# Substitutions in an antibody Fv against a PilZ domain-containing protein

Target, a PilZ domain-containing protein: MDERRDKARHRVLKAGTIEFGGGAIDCTVRNLSDTGAALDVTSPVGIPEHFTLFVQADGTHLSCTVIWRKEKRIGVRFG

Starting Fv, numbered sequentially along each chain: VH: EVQLVQSGAEVKKPGSSVKVSCKASGGTFRKNFISWVRQAPGQGLEWMGVINVATGATDYAQKFQGRVTITADESTSTAYMELSSLRSEDTAVYYCARAPASRDVTVLDYWGQGTLVTVSS VL: NFMLTQPHSVSESPGKTVTISCTRSSGSIDSKSVQWYQQRPGSAPTTVIYRGSNRPSGVPDRFSGSIDSSSNSASLTISGLKTEDEADYYCQSSDDDDDRAVFGGGTKLTVL

Modelled complex:
Amino acid sequence: MDERRDKARHRVLKAGTIEFGGGAIDCTVRNLSDTGAALDVTSPVGIPEHFTLFVQADGTHLSCTVIWRKEKRIGVRFG
Amino acid sequence: EVQLVQSGAEVKKPGSSVKVSCKASGGTFRKNFISWVRQAPGQGLEWMGVINVATGATDYAQKFQGRVTITADESTSTAYMELSSLRSEDTAVYYCARAPASRDVTVLDYWGQGTLVTVSS
Amino acid sequence: NFMLTQPHSVSESPGKTVTISCTRSSGSIDSKSVQWYQQRPGSAPTTVIYRGSNRPSGVPDRFSGSIDSSSNSASLTISGLKTEDEADYYCQSSDDDDDRAVFGGGTKLTVL
């Protein structure tokens, strides 16, 4: 599946905000691709399964679904 | 006006560590990245690493991975760079520089005055 | 995993125009933003161009930046040279695959 490798995740360092009805949490966007990202957070506690990611440098909002959670990092897919 | 004010010059022995501070004023500290850049005597600029102040997340140049630690204290609007296991080739002026989170992390807009660290036996 | 190559030195007379080049060795100059920094002797760097062609507030409009995709390079152009422009100039970008900054080797500008 060589075409999917052209969409490999890139290491980035972007400021982000996890936005949901109960709040907003600062994050750092890492390992970005067209379909998902890894987000560094101080704690994943209280972050819902679905939220909007605001990427500050890009000025964009992305709908996210949590795929996995670790102590200081969550993985999301867009959509 | 944005200002970055760094701690004073230091003289260190080989094998020791140095911790340089960078106090920011003017603007919202947590809305920025802080990068550290050094310059050995007569040499060019060398990027060392960066911190996202809002989260504490860091990234380091491969050359310094394992020896450099960058931290930030939001309550005092101060970033720190600590370099361990110092050698004579670490003699340099160390700069902090700001990158607004609303731009790319590598777009440095304001620089500190620099801190000379001299490593000699 | 790339280098930014600048000439070691350039010189020009007051009132004239100088262009300082910054050539990227691999990956595209267009994929990541290019910044330019001025460092006068004994002073900290200051930012004169960001994102290829933008000037920060307070930087004179005789400083301009450009990108040439065909030569994979960026340029800093200083017109109406003044003696105060005598400084070292550094370009800076980042790797295509990460946001780690890379500086060019620097160019010493002498205004004769």

All structures are modeled, and every binding outcome is predicted from them rather than measured.

## Round 1: glycine in place of light Asp96

Glycine in place of light Asp96 leaves predicted affinity about level, so the starting design remains the running best. The aspartate only grazes target His10, and glycine makes no lasting contact. This side chain seems to contribute little at this stage.

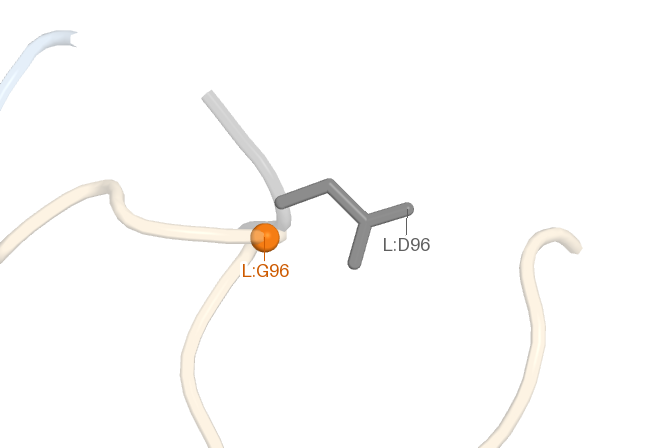
Light Asp96 (gray) becomes glycine (orange), with no target residue (otherwise blue) near enough to be drawn. Only one of the repeated predictions is pictured each time, with dashes for its possible hydrogen bonds; some don't hold up in repeat predictions, and the text doesn't count them.

## Round 2: serine in place of heavy Ala57

Predicted affinity rises with serine in place of heavy Ala57, and this becomes the running best. In CDR-H2, alanine simply rests against target Thr28, whereas serine packs against and hydrogen-bonds to target Thr28 and Asp40. A small hydroxyl probably suits this polar patch because it adds bonding with little bulk.

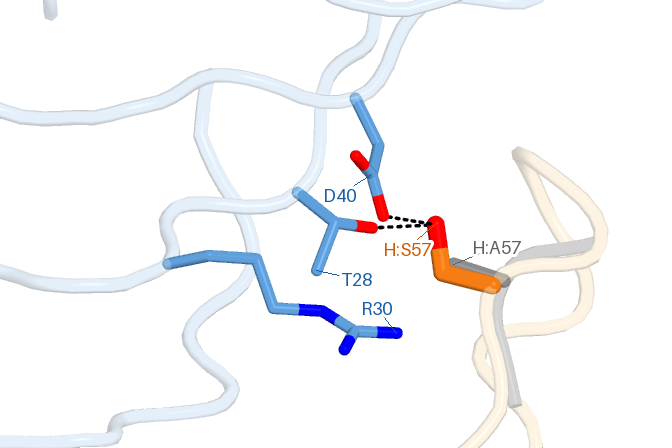
Serine replaces heavy Ala57 beside target Thr28, Arg30 and Asp40.

## Round 3: tryptophan in place of heavy Asp59

Tryptophan in place of heavy Asp59 is predicted to be very damaging and is dropped. The aspartate lies at the edge of target Arg11, Leu13 and Arg30. Tryptophan leans on Arg11, but a bulky neutral ring is probably a poor exchange for a negative charge near these arginines.

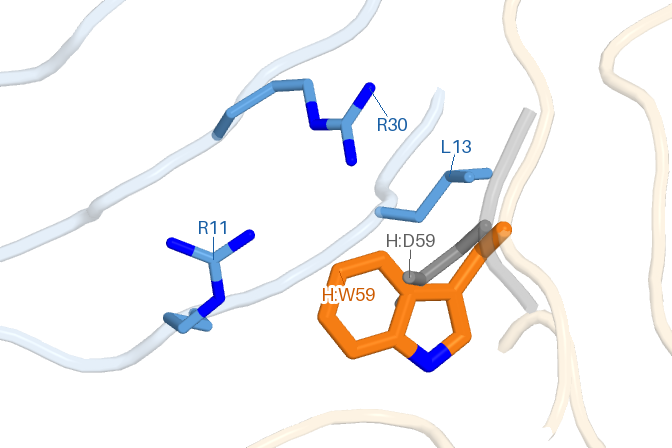
Tryptophan replaces heavy Asp59 near target Arg11, Leu13 and Arg30.

## Round 4: leucine in place of heavy Asn52, alanine in place of heavy Ser57

With leucine at heavy 52 and alanine at heavy 57, the design scores far below the running best. Leucine trades asparagine's hydrogen bond to target Thr28 for packing against Ala15 and Thr28, while alanine undoes round 2. The loss of polar bonding is a likely cause, though the substitutions' shares cannot be separated.

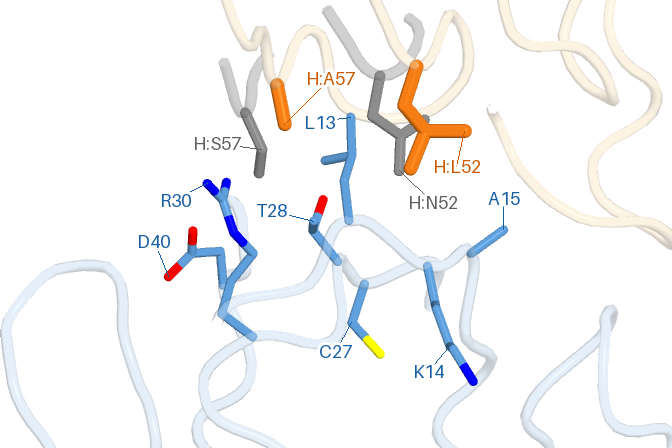
Heavy Leu52 and Ala57 appear with target Ala15, Thr28 and Asp40.

## Round 5: asparagine in place of heavy Thr55

Asparagine in place of heavy Thr55 lowers predicted affinity and is not kept. It preserves the hydrogen bond to target Thr28 and also bonds to the Asp40 backbone, but gives up threonine's packing against target Asp26 and Cys27. That close fit apparently matters more than the added bond.

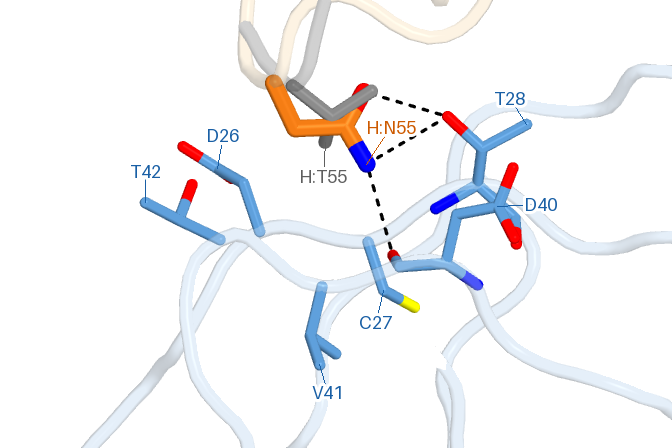
Asparagine replaces heavy Thr55 near target Asp26, Cys27, Thr28 and Asp40.

## Round 6: histidine in place of heavy Asn52, proline in place of heavy Val105

The variant with heavy His52 and Pro105 is predicted to bind better, and both carry forward. Histidine retains the hydrogen bond to target Thr28 while its ring packs against Ala15 and Thr28. In CDR-H3, proline only brushes target Leu13, where valine packed. Histidine's mix of bonding and packing is a plausible explanation, but proline may also help by stiffening its loop.

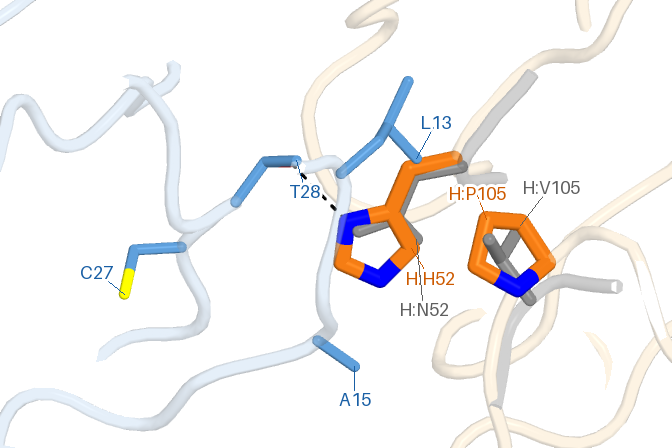
Heavy His52 and Pro105 appear with target Leu13, Ala15 and Thr28.

## Round 7: leucine in place of heavy Ser102, lysine in place of light Arg100

Predicted affinity falls sharply with heavy Leu102 and light Lys100, so neither stays. Leucine, like serine, hardly reaches target Gln56 and Ala57. Lysine has no stable contact, whereas arginine sat near the similarly charged target Arg11. These contacts do not explain the loss.

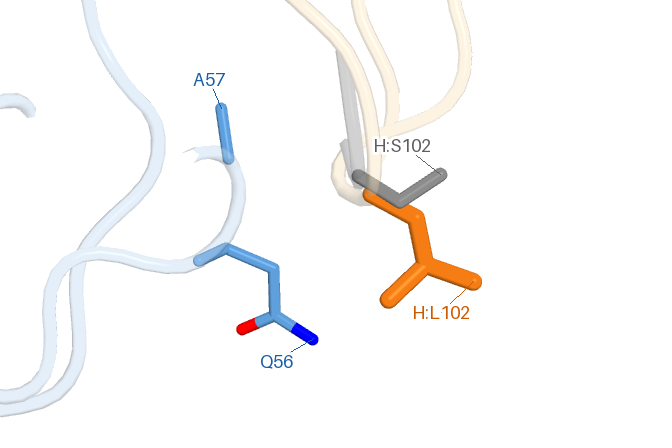
Leucine replaces heavy Ser102 near target Gln56 and Ala57.

## Round 8: leucine in place of heavy His52, glutamate in place of heavy Asp59

Heavy Leu52 with heavy Glu59 scores far below the running best. Leucine packs against target Leu13, Ala15 and Thr28 but cannot hydrogen-bond through its side chain, and heavy Phe33 loses touch with Ala15. The longer glutamate forms a salt bridge to target Arg30, replacing aspartate's bridge to Arg11. Either substitution could be responsible, although the lost Thr28 bond echoes round 4.

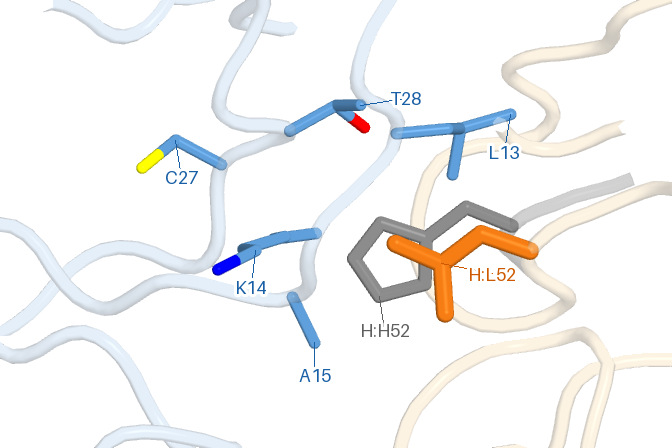
Leucine replaces heavy His52 beside target Leu13, Ala15 and Thr28.

## Round 9: aspartate in place of heavy His52, threonine in place of heavy Ser57

Together, heavy Asp52 and Thr57 give much lower predicted affinity and are discarded. Aspartate still bonds to target Thr28 but no longer covers Ala15. Threonine keeps the hydrogen bond to target Asp40 and loses the one that serine now makes to target Arg30. Bonding to Thr28 and Asp40 is evidently not enough by itself.

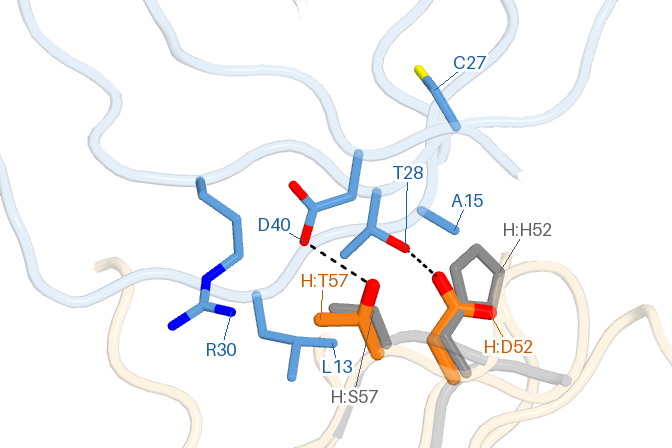
Heavy Asp52 and Thr57 appear with target Ala15, Thr28, Arg30 and Asp40.

## Round 10: leucine in place of heavy His52, proline in place of heavy Asp104

A design carrying heavy Leu52 and Pro104 is predicted to bind far worse than the running best. Proline settles against target Ala57 but removes a negative charge near target Lys14. Leucine again comes with the loss of the Thr28 hydrogen bond and of heavy Phe33's contact with target Ala15, a repetition that casts suspicion on it.

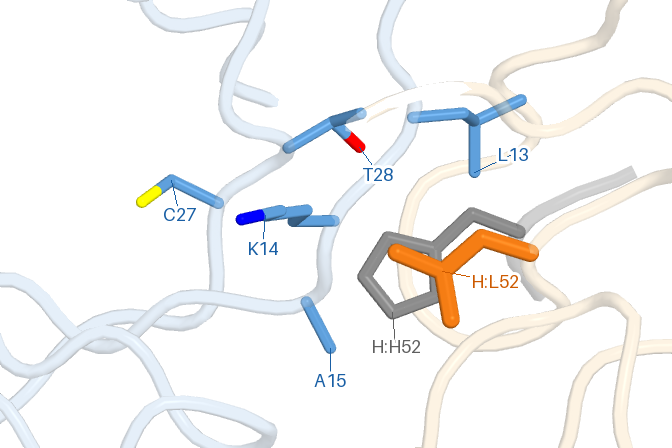
Leucine replaces heavy His52 near target Lys14, Ala15 and Thr28.

## Round 11: glutamine in place of heavy Arg30, serine in place of light Asp97

Heavy Gln30 and light Ser97 are predicted to be tolerated, without displacing the running best. Glutamine forfeits the CDR-H1 salt bridge to target Asp26, while serine, like aspartate, only skims target Arg11. The bridge appears dispensable, perhaps because water competes for these charges.

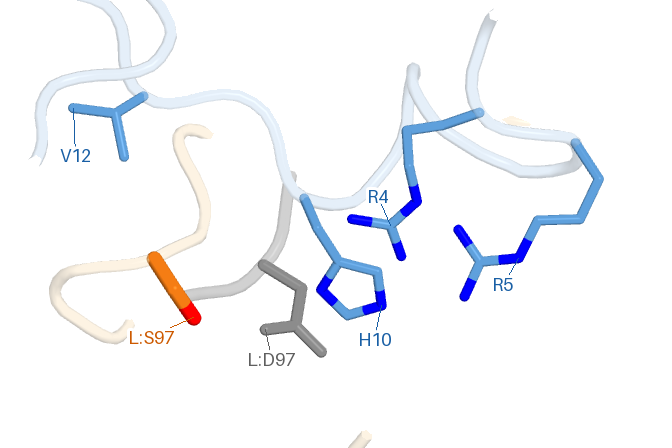
Serine replaces light Asp97 near target Arg4, Arg5, His10 and Val12.

## Round 12: leucine in place of heavy Thr58, tyrosine in place of heavy Ala101

Predicted affinity falls with heavy Leu58 and Tyr101, and the running best stands. Both original residues make only glancing contact. Leucine's backbone now hydrogen-bonds to target Arg30, and tyrosine lies against target Gln56. These gains do not account for the decline, though the added bulk might.

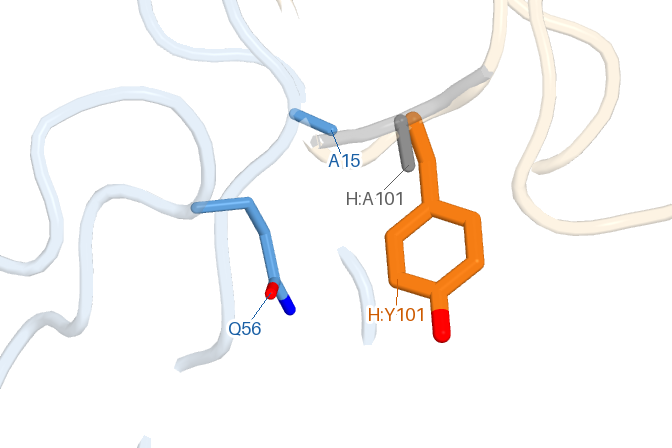
Tyrosine replaces heavy Ala101 near target Ala15 and Gln56.

## Round 13: leucine in place of heavy Arg103

Leucine in place of heavy Arg103 scores about even with the running best and is not retained. Either residue makes only slight contact with target Ala57, suggesting that the charge at this CDR-H3 position matters little.

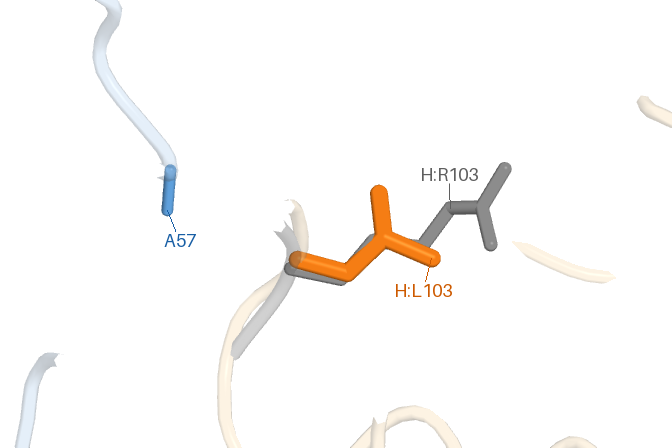
Leucine replaces heavy Arg103 near target Ala57.

## Round 14: asparagine in place of heavy Lys31 and heavy His52

Asparagine at both heavy 31 and heavy 52 is predicted to be strongly damaging, and the pair is set aside. Position 31 has no persistent target contact either way. Asn52 keeps the hydrogen bond to target Thr28 but lacks histidine's packing against Ala15 and Thr28, making the missing ring the likelier cause.

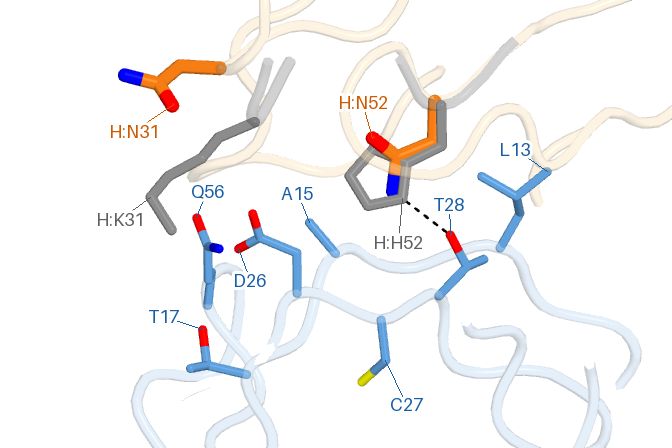
Heavy Asn31 and Asn52 appear with target Ala15, Asp26 and Thr28.

## Round 15: serine in place of heavy Thr58, phenylalanine in place of light Arg100

Combining heavy Ser58 with light Phe100 is predicted to be advantageous, and both are kept. Where threonine had only marginal contact, serine's backbone hydrogen-bonds to target Arg30, and neighboring heavy Asp59 gains a salt bridge to the same arginine. Phenylalanine makes no lasting contact but removes a CDR-L3 positive charge beside target Arg11. Better charge pairing and reduced repulsion may both contribute.

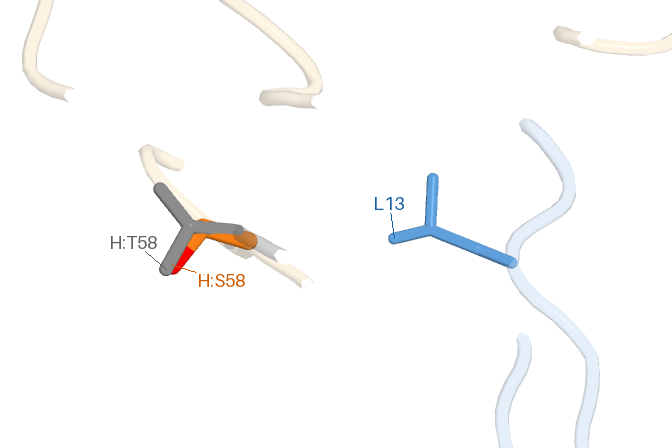
Serine replaces heavy Thr58 near target Leu13.

## The final design and what the target favors

The best design overall carries heavy His52, Ser57, Ser58 and Pro105 with light Phe100. Its predicted affinity is far higher than the starting design's, and its interface is modeled with confidence.

Final Fv: VH: EVQLVQSGAEVKKPGSSVKVSCKASGGTFRKNFISWVRQAPGQGLEWMGVIHVATGSSDYAQKFQGRVTITADESTSTAYMELSSLRSEDTAVYYCARAPASRDPTVLDYWGQGTLVTVSS VL: NFMLTQPHSVSESPGKTVTISCTRSSGSIDSKSVQWYQQRPGSAPTTVIYRGSNRPSGVPDRFSGSIDSSSNSASLTISGLKTEDEADYYCQSSDDDDDFAVFGGGTKLTVL

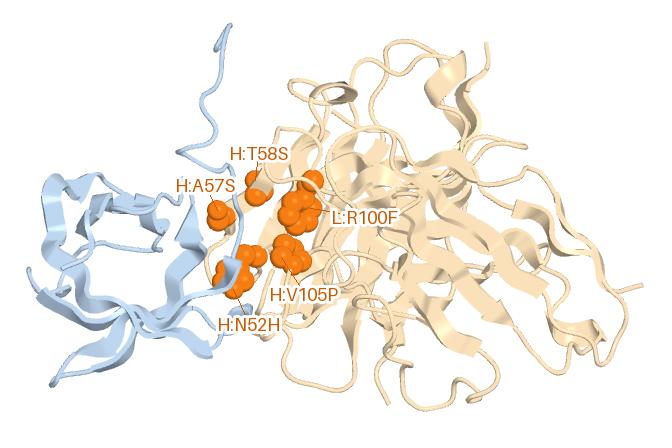
The final complex shows the target in pale blue, the binder in pale orange and the substituted side chains as orange spheres.

The predictions favor an interface built on heavy CDR-H2, facing the target from Asp26 to Arg30 and at Asp40. Heavy 52 does best with histidine, which both covers target Ala15 and hydrogen-bonds to Thr28, although it is never substituted alone. Heavy 55 prefers threonine's mix of packing and bonding, heavy 57 a small hydroxyl, and heavy 59 an aspartate that bridges target Arg11 and Arg30. A small residue at heavy 58 and a neutral one at light 100 are favored as a pair.

Around this core, heavy Phe33 covers target Leu13 through Ala15, heavy Asp104 pairs with target Lys14, and the backbones of heavy Tyr60 and light Asp96 and Asp98 bond to target Arg11.

The predictions argue against leucine or aspartate at heavy 52, asparagine at heavy 55 and tryptophan at heavy 59. Variants that add bulk at heavy 58, 101 or 102 also score lower, though each carries another substitution. Compact polar side chains that pack as well as bond appear to suit this surface best.